# A minibinder against KDO 8-P phosphatase

## The starting design

The starting design was a helical minibinder of 89 residues, set against 3-deoxy-D-manno-octulosonate 8-phosphate phosphatase (KDO 8-P phosphatase) from Eubacteriales.

Target sequence: MKVIFLDIDGVLNSQMLIEKNRDEKIDVNAVKLLKKLIDISGAVIVLSSGRRLWFDDNMVTEDVEAQYLYNILSQYGIEIYGKTPDFSTDEIRTKRTFKEVKAKEITAWLEKHCDVVKYVILDDLDLKNEQINANLVRIDGKVGITEDDLKRAMDILN

Starting binder: GKKRGKKYSREELYERRMMPFYLSLDAVEAIKANDLDALLRIMREIAEFAVSPHQMLRIARSLLNWARGNEEAQRIIIAVAEEYVRENS

Here is the predicted structure of the unmutated complex.
């Protein structure tokens, strides 16, 4: 299968749009670009976002803001296949080293899914891992996902 | 605004956005336990890490729903969120 590891903040919303709208709502145009990428590539979505913490292993949530994310993706025909594991410890939370574990969380998900033939990561962060970063499309969080980012993601998934 | 005017590096923004996700999970547990002292303490920590009024308002909407039927918990959430928005607008 093909996988998109999806961050949300800085990818499906943006600093510019949040300031314009005075709201952290999801950018519908970014969702349409993501849908286009899914339709062309056949990839499934795996959440790597901090928002994934609000979903159970069946991708069900009781949180209204996580439910909003699920619903807006579903409105555009986007299903969430799964989420990366949470390896953050109390020590990591205290030292604020969350980015150091994100690459490990993605790698662990891949190790449990040996049928993945291609994957891309959509994130506005350098994940500090050479092999993982070879599959990273680094999004500019000021504007969010663009057509050029979609083209780069397609190249990785092709 | 005080915190609204700050510029954070991309890495600082990531870490500061992640702390409120975990703190909000702790806040939900405090709401479920009706531990209002813990809820206040956690809400103040969220306010220290939050990077914008818009993030704080999203967190507040989530926590207010978890606190439905608990007026005292909702008053704490509203008070901290309104103070943050006022100071960072």
């Amino acid at each position: 299968m093909k996988v998109i590891f999806l961050d949300i903040d800085g990818v499906l919303n943006s600093q510019m749009l949040i300031e314009k709208n005075r709201d952290e709502k999801i950018d519908v145009n970014a969702v349409k670009l993501l849908k286009k990428l899914i339709d062309i590539s056949g990839a499934v979505i795996v959440l790597s976002s901090g928002r994934r913490l609000w979903f159970d292993d069946n991708m069900v949530t009781e949180d209204v803001e996580a439910q909003y994310l699920y619903n807006i993706l579903s409105q555009y025909g986007i299903e969430i296949y799964g989420k990366t594991p949470d390896f953050s410890t109390d020590e990591i939370r205290t030292k604020r080293t969350f980015k150091e574990v994100k690459a490990k969380e993605i790698t662990a998900w891949l190790e449990k899914h040996c049928d993945v033939v291609k994957y891309v990561i959509l994130d506005d962060l350098d994940l500090k891992n050479e092999q993982i970063n070879a599959n990273l499309v680094r999004i500019d969080g000021k504007v969010g996902i663009t057509e050029d980012d979609l083209k780069r993601a397609m190249d990785i998934l092709n | 605004g005080k915190k609204r005017g700050k510029k954070y590096s991309r890495e600082e923004l990531y870490e500061r956005r992640m702390m409120p996700f975990y703190l909000s999970l702790d806040a939900v547990e405090a709401i479920k336990a009706n531990d209002l002292d813990a809820l206040l303490r956690i809400m103040r920590e969220i306010a220290e890490f939050a990077v914008s009024p818009h993030q704080m308002l999203r967190i507040a909407r989530s926590l207010l729903n978890w606190a439905r039927g608990n007026e005292e918990a909702q008053r704490i959430i509203i008070a901290v969120a309104e103070e943050y928005v006022r100071e960072n607008s």

Binder helix 1 ran from target Asp124 past Phe98 and Gly50 to Trp54. Helix 2 touched target Arg96, while helix 3 faced the acidic stretches around target Glu24 and Glu65. All structures and effects on binding described here came from computation, not experiment.

## Helices 1 and 2

Round 1 introduced p.Arg10Ser/p.Ile42Thr. Binder Arg10 had formed salt bridges with target Asp124 and Asp140, while Ile42 had no steady target contact. The pair was computed to be favorable and became the working design. Ser10 lay against target Leu125 and hydrogen-bonded to Arg138 and the Asp126 backbone. Thr42 stayed off the interface, so a closer fit at position 10 seemed the likelier cause.

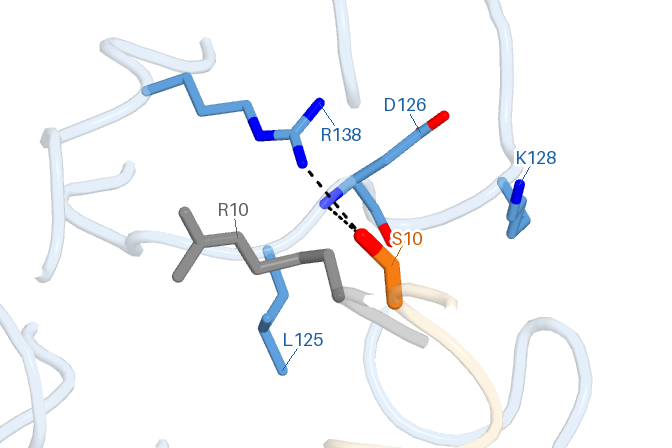
The p.Arg10Ser site near target Leu125, Asp126 and Arg138, with the old side chain gray, the new one orange and target residues blue. Each close-up shows one of several predicted models, with close polar atoms joined by dashes; the text goes by what most predictions agree on, which may be fewer bonds.

Round 2 tried p.Arg17Ala/p.Phe49Met. Binder Arg17 had bonded to the target's Asp9 backbone and paired with Asp124, and Phe49 had rested on target Arg96. The computed effect was unfavorable. Ala17 made no lasting contact and Met49 only grazed target Arg96. Losing a positive charge among aspartates was a plausible cost.

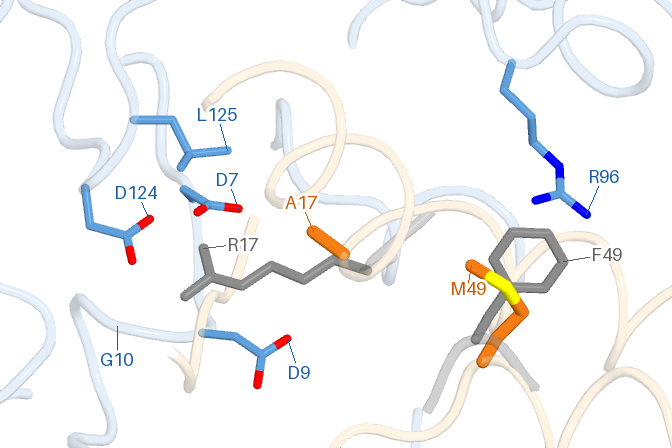
The p.Arg17Ala/p.Phe49Met sites with target Asp9, Arg96 and Asp124.

In round 3, p.Ser10Asn/p.Phe21His replaced the new serine and a ring lying on target Gly50, Arg51 and Trp54. This was computed to be favorable, and both mutations entered the working design. Asn10 kept the backbone bond to target Asp126 but not the bond to Arg138. His21 still covered target Gly50 and Arg51 and added a hydrogen bond to Trp54, which may explain the gain.

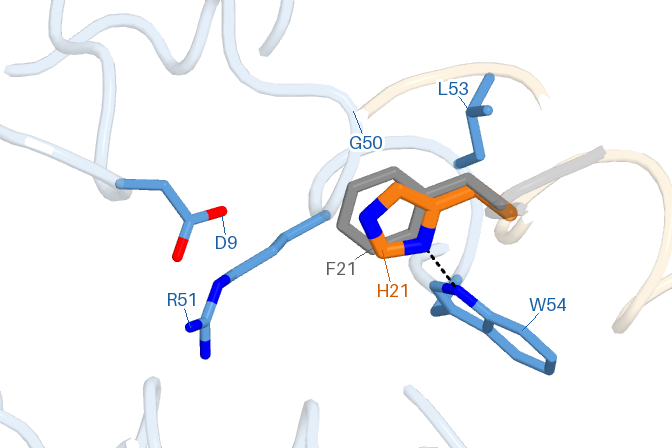
The p.Phe21His site with target Gly50, Arg51 and Trp54.

Round 4 made p.Tyr14Glu/p.Met18Gln. Binder Tyr14 had nestled against target Phe98, Lys102 and Leu125, and Met18 against Gly50. The change was computed to be unfavorable. Glu14 gained a salt bridge to target Lys102, and Gln18 shifted to target Phe98. These polar replacements probably suited the nonpolar surfaces less well.

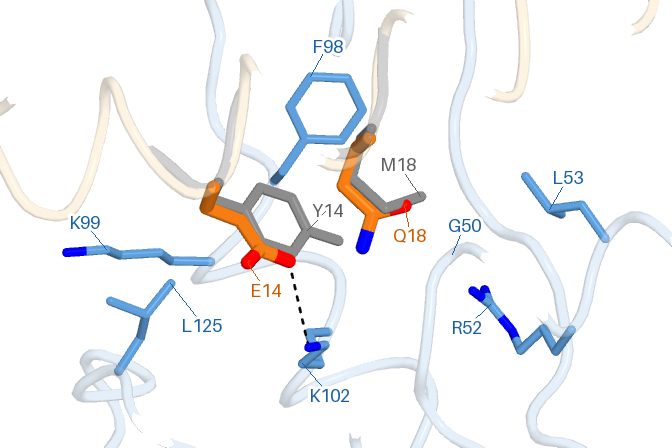
The p.Tyr14Glu/p.Met18Gln sites with target Gly50, Phe98, Lys102 and Leu125.

Round 5, p.Asn10Arg/p.His21Phe, restored the starting residues where the binder had hydrogen-bonded to target Asp126 and Trp54. The reversion was computed to be unfavorable. Arg10 paired with target Asp124 again, but both hydrogen bonds vanished, and the salt bridge apparently could not compensate.

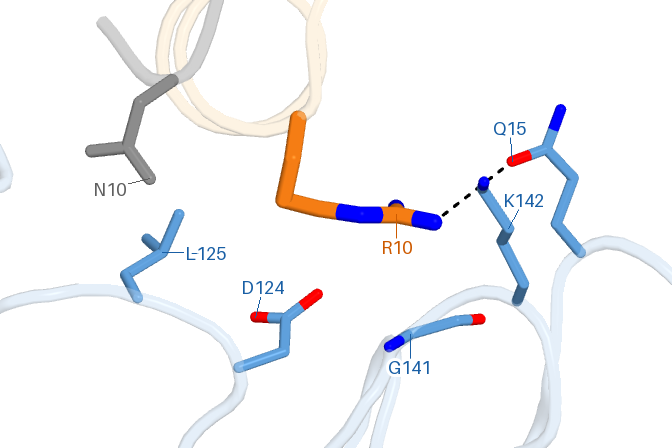
The p.Asn10Arg site with target Asp124 and Leu125.

## Helix 3 and its neighbors

Round 6 brought p.Leu25Ala/p.Arg58Tyr. Binder Leu25 had leaned on target Trp54, and Arg58 had paired with target Glu24. The computed outcome was strongly unfavorable. Ala25 hardly reached the tryptophan, while Tyr58 still touched target Arg51 and Glu65 but offered no salt bridge. Either loss could have been responsible.

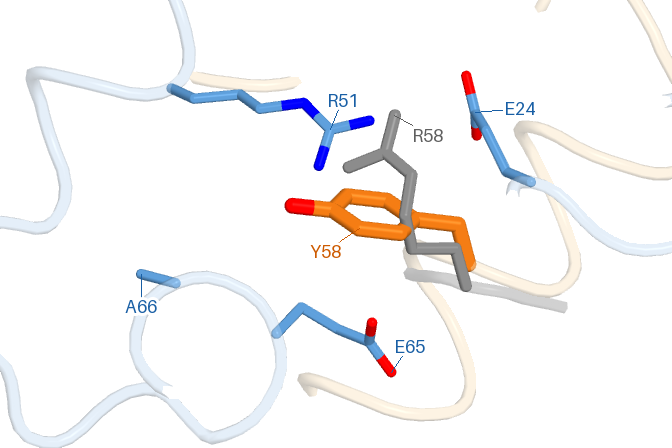
The p.Arg58Tyr site with target Glu24, Arg51 and Glu65.

In round 7, p.Phe49Glu/p.Arg61Met altered the ring on target Arg96 and the arginine bridging target Asp23 and Glu65. It was computed to be unfavorable. Glu49 formed a salt bridge with target Arg96, but Met61 merely brushed target Val64. Leaving the acidic patch without that partner likely outweighed the new pairing.

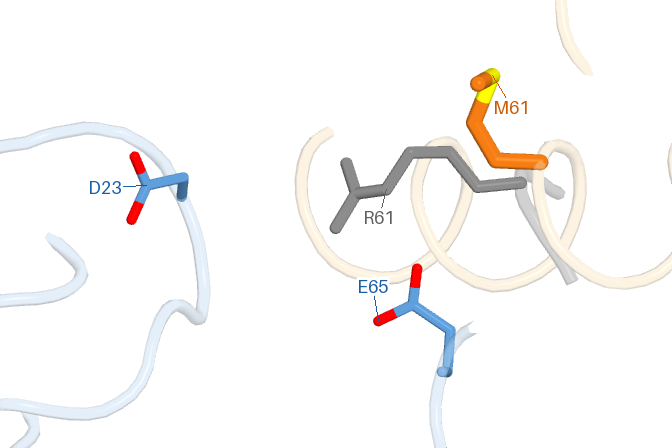
The p.Arg61Met site with target Asp23 and Glu65.

Round 8 tested p.Leu25Asn/p.His54Ser. Binder Leu25 had covered target Trp54, and binder His54 had sat against target Ile18 and Arg22. These mutations were computed to be highly unfavorable. Asn25 moved to target Leu53, and Ser54 hydrogen-bonded to target Asp23. Both had left their former partners, suggesting that packing mattered more than the added bond.

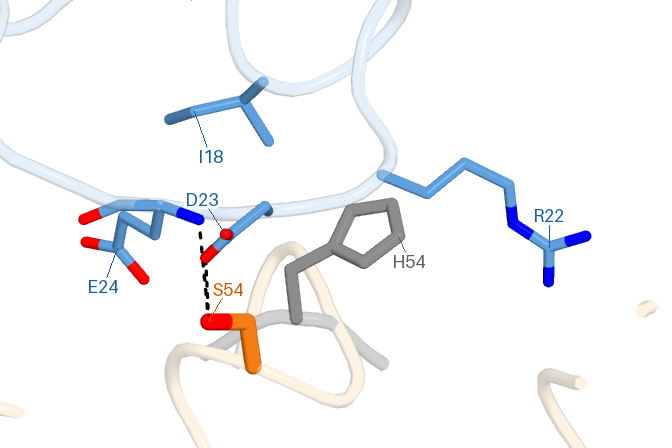
The p.His54Ser site with target Ile18, Arg22 and Asp23.

Round 9 combined p.Asn10Gly/p.Gln55Arg. Binder Asn10 had engaged target Leu125 and Asp126, whereas Gln55 had scarcely met target Glu24. The pair was computed to be roughly neutral and was not kept. Gly10 lost most contact, and Arg55 paired with target Glu24 but neared the like-charged Arg51. Gains and losses may have cancelled.

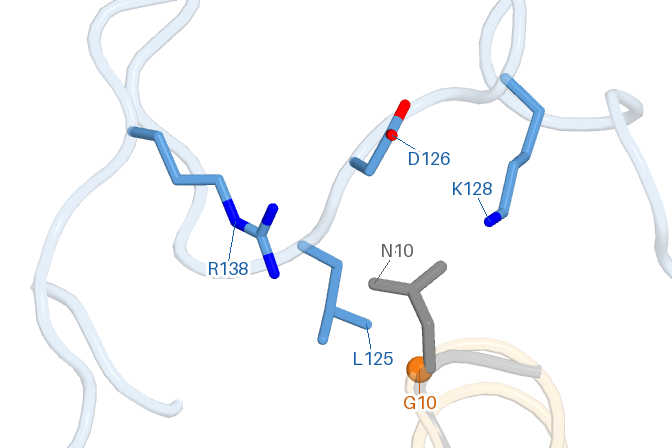
The p.Asn10Gly site with target Leu125 and Asp126.

## Along helix 1 and across to helix 3

Round 10 applied p.His21Ser/p.Leu25Ile to binder residues that both touched target Trp54. The computed result was unfavorable. Ile25 kept that contact and added target Leu53, but Ser21 reached only target Gly50. Losing the histidine's packing and hydrogen bond was the likelier cause.

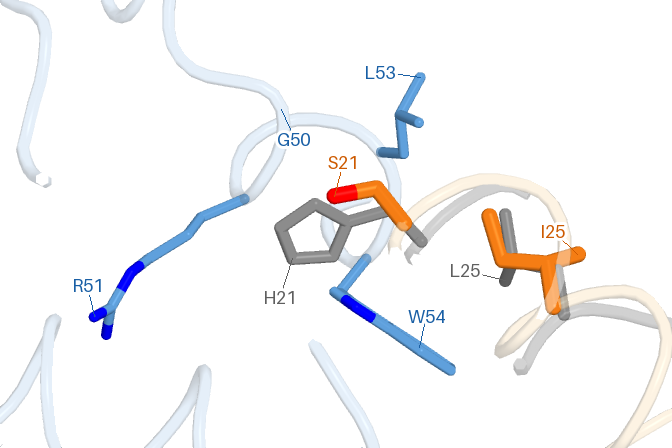
The p.His21Ser/p.Leu25Ile sites with target Gly50, Arg51, Leu53 and Trp54.

Round 11 was p.Glu15Asp/p.His21Tyr. Binder Glu15 had paired with target Arg96, and His21 had bonded to target Trp54. This combination was computed to be unfavorable. Asp15 switched its salt bridge to target Lys99, Tyr21 bonded to target Asp9 and Arg51, and binder Asn10 lost its backbone bond. The new bonds may have come at the price of the helix's fit.

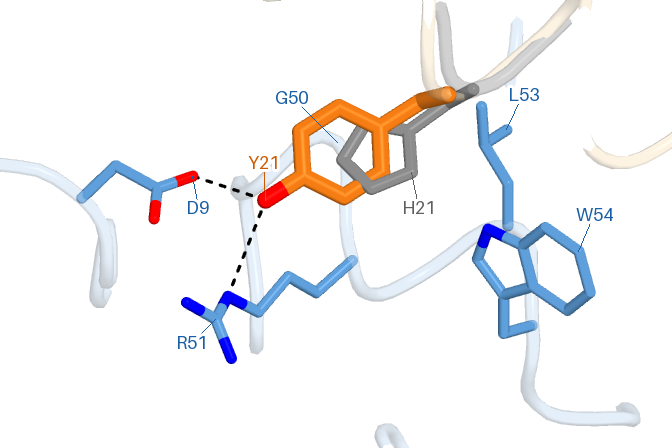
The p.His21Tyr site with target Asp9, Arg51 and Trp54.

In round 12, p.Tyr14Phe/p.Arg61Glu changed the ring on target Phe98, Lys102 and Leu125 and the arginine paired with target Asp23 and Glu65. The effect was computed to be unfavorable. Phe14 kept similar packing, trading target Lys102 for Lys99. Glu61 put a negative charge beside target Glu65, making repulsion and lost salt bridges the probable explanation.

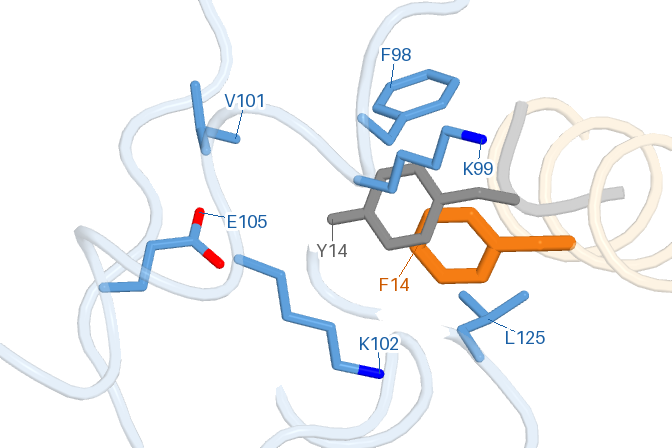
The p.Tyr14Phe site with target Phe98, Lys99, Lys102 and Leu125.

Round 13 introduced p.Arg17Met/p.Ser24Glu. Binder Arg17 had held target Asp9 and Asp124, and Ser24 had abutted target Trp54. A large unfavorable effect was computed. Met17 still touched target Asp9 but made no polar bonds, and Glu24 of the binder set a charge against the tryptophan. Both could have contributed.

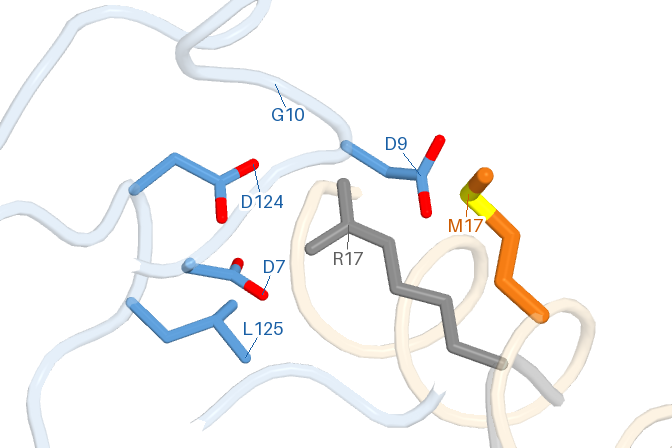
The p.Arg17Met site with target Asp9 and Asp124.

Round 14 tried p.Leu13Gln/p.Ser24Asn, at binder residues resting on target Leu125 and Trp54, respectively. It was computed to be strongly unfavorable. Both replacements kept their partners, so the contacts did not explain the size of the drop. Amides may simply have fitted these nonpolar surfaces poorly.

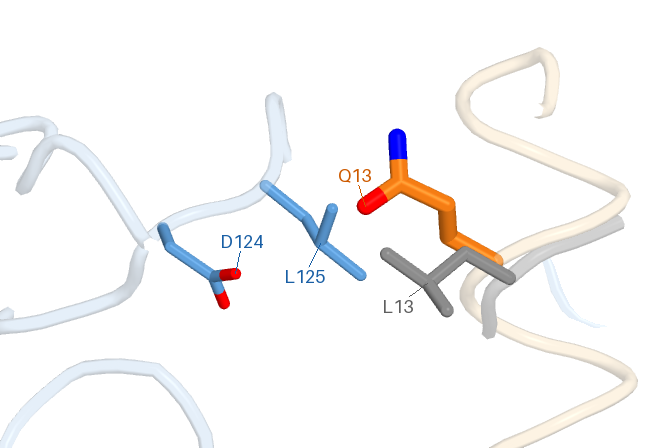
The p.Leu13Gln site with target Asp124 and Leu125.

Round 15 made p.Leu25Met/p.Gln55Asn, where the binder had packed against target Trp54 and skimmed Glu24. The computed effect was about neutral, and the working design stayed. Met25 touched target Leu53 and Trp54, and Asn55 hydrogen-bonded to target Glu24. Methionine apparently supplied enough nonpolar bulk to stand in for leucine.

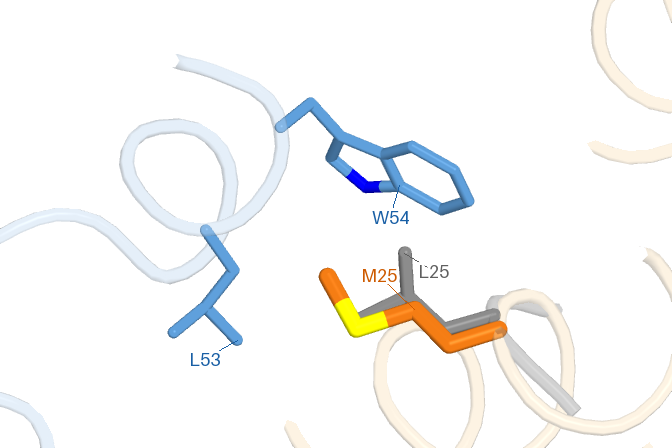
The p.Leu25Met site with target Leu53 and Trp54.

Round 16 brought p.Asn10Tyr/p.Val28Leu. Binder Asn10 had bonded to the target's Asp126 backbone, and Val28 had touched target Trp54. The pair was computed to be unfavorable. Tyr10 kept the bond and also reached target Lys128, whereas Leu28 largely lost the tryptophan. Poorer packing at position 28 may have been the cost.

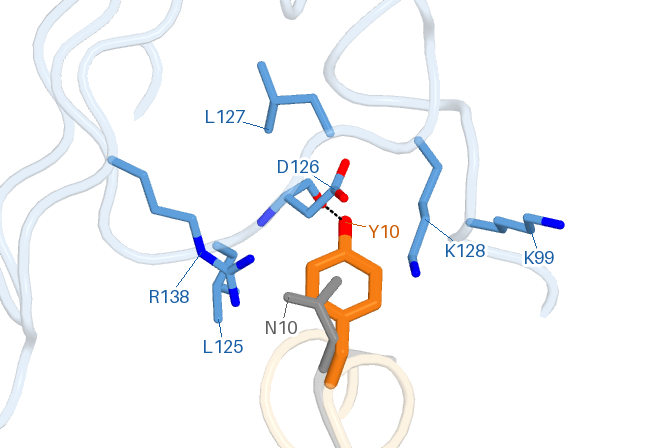
The p.Asn10Tyr site with target Leu125, Asp126 and Lys128.

Round 17 tested p.Leu13Phe/p.Arg17Tyr. Binder Leu13 had contacted target Leu125, and Arg17 target Asp9 and Asp124. This was computed to be highly unfavorable. Phe13 had no steady partner, and Tyr17 hydrogen-bonded to target Asp9 and Glu24 but could not form the Asp124 salt bridge. Binder Asn10 also lost its backbone bond, suggesting that the rings unseated this end of the helix.

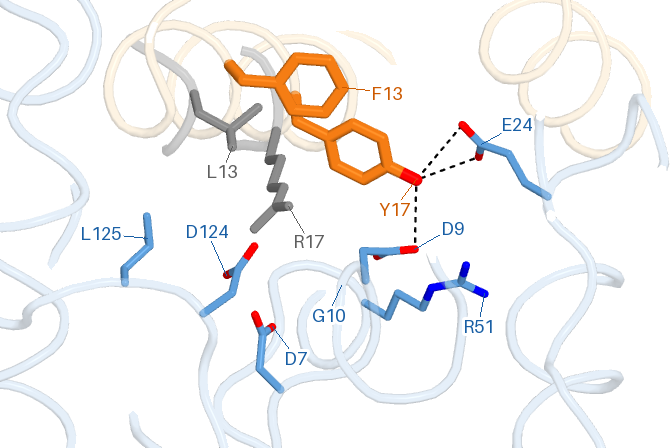
The p.Leu13Phe/p.Arg17Tyr sites with target Asp9, Glu24, Asp124 and Leu125.

## The final interface

The best design was that of round 3, carrying p.Arg10Asn/p.Phe21His/p.Ile42Thr. It was computed to be far more favorable than the start, with a confidently predicted interface.

Final binder: GKKRGKKYSNEELYERRMMPHYLSLDAVEAIKANDLDALLRTMREIAEFAVSPHQMLRIARSLLNWARGNEEAQRIIIAVAEEYVRENS

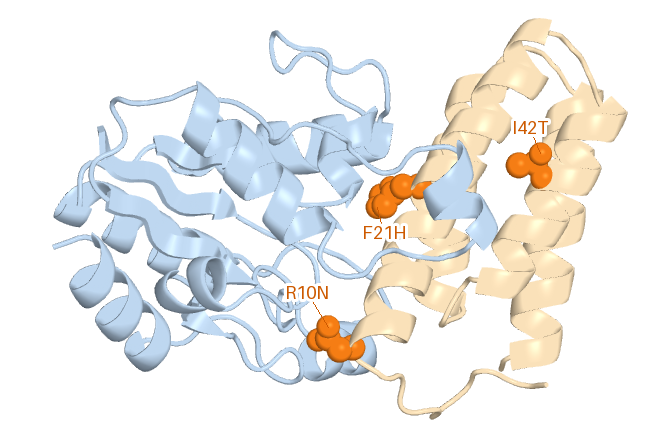
The final complex, with the target pale blue, the binder pale orange and side chains that differ from the start as orange spheres.

Because mutations came in pairs, each position's preference remained an inference. On binder helix 1, the predictions favored a small polar residue at 10 bonding to the target's Asp126 backbone, arginine at 17 by target Asp9 and Asp124, and histidine at 21 bonding to target Trp54. They also favored nonpolar cover: binder Leu13 and Tyr14 on target Leu125, Met18 on target Gly50, and Val28 with leucine or methionine at 25 on target Trp54, alongside a small Ser24. Binder Tyr22, bonded to target Asp86 and Ser88, was never varied.

On helix 3, the predictions favored binder His54 against target Ile18 and arginines at 58 and 61 facing target Asp23, Glu24 and Glu65, while position 55 seemed tolerant. They argued against removing the arginines at 17, 58 or 61, enlarging position 24, or trading nonpolar packing for polar groups, even when a new hydrogen bond or salt bridge appeared.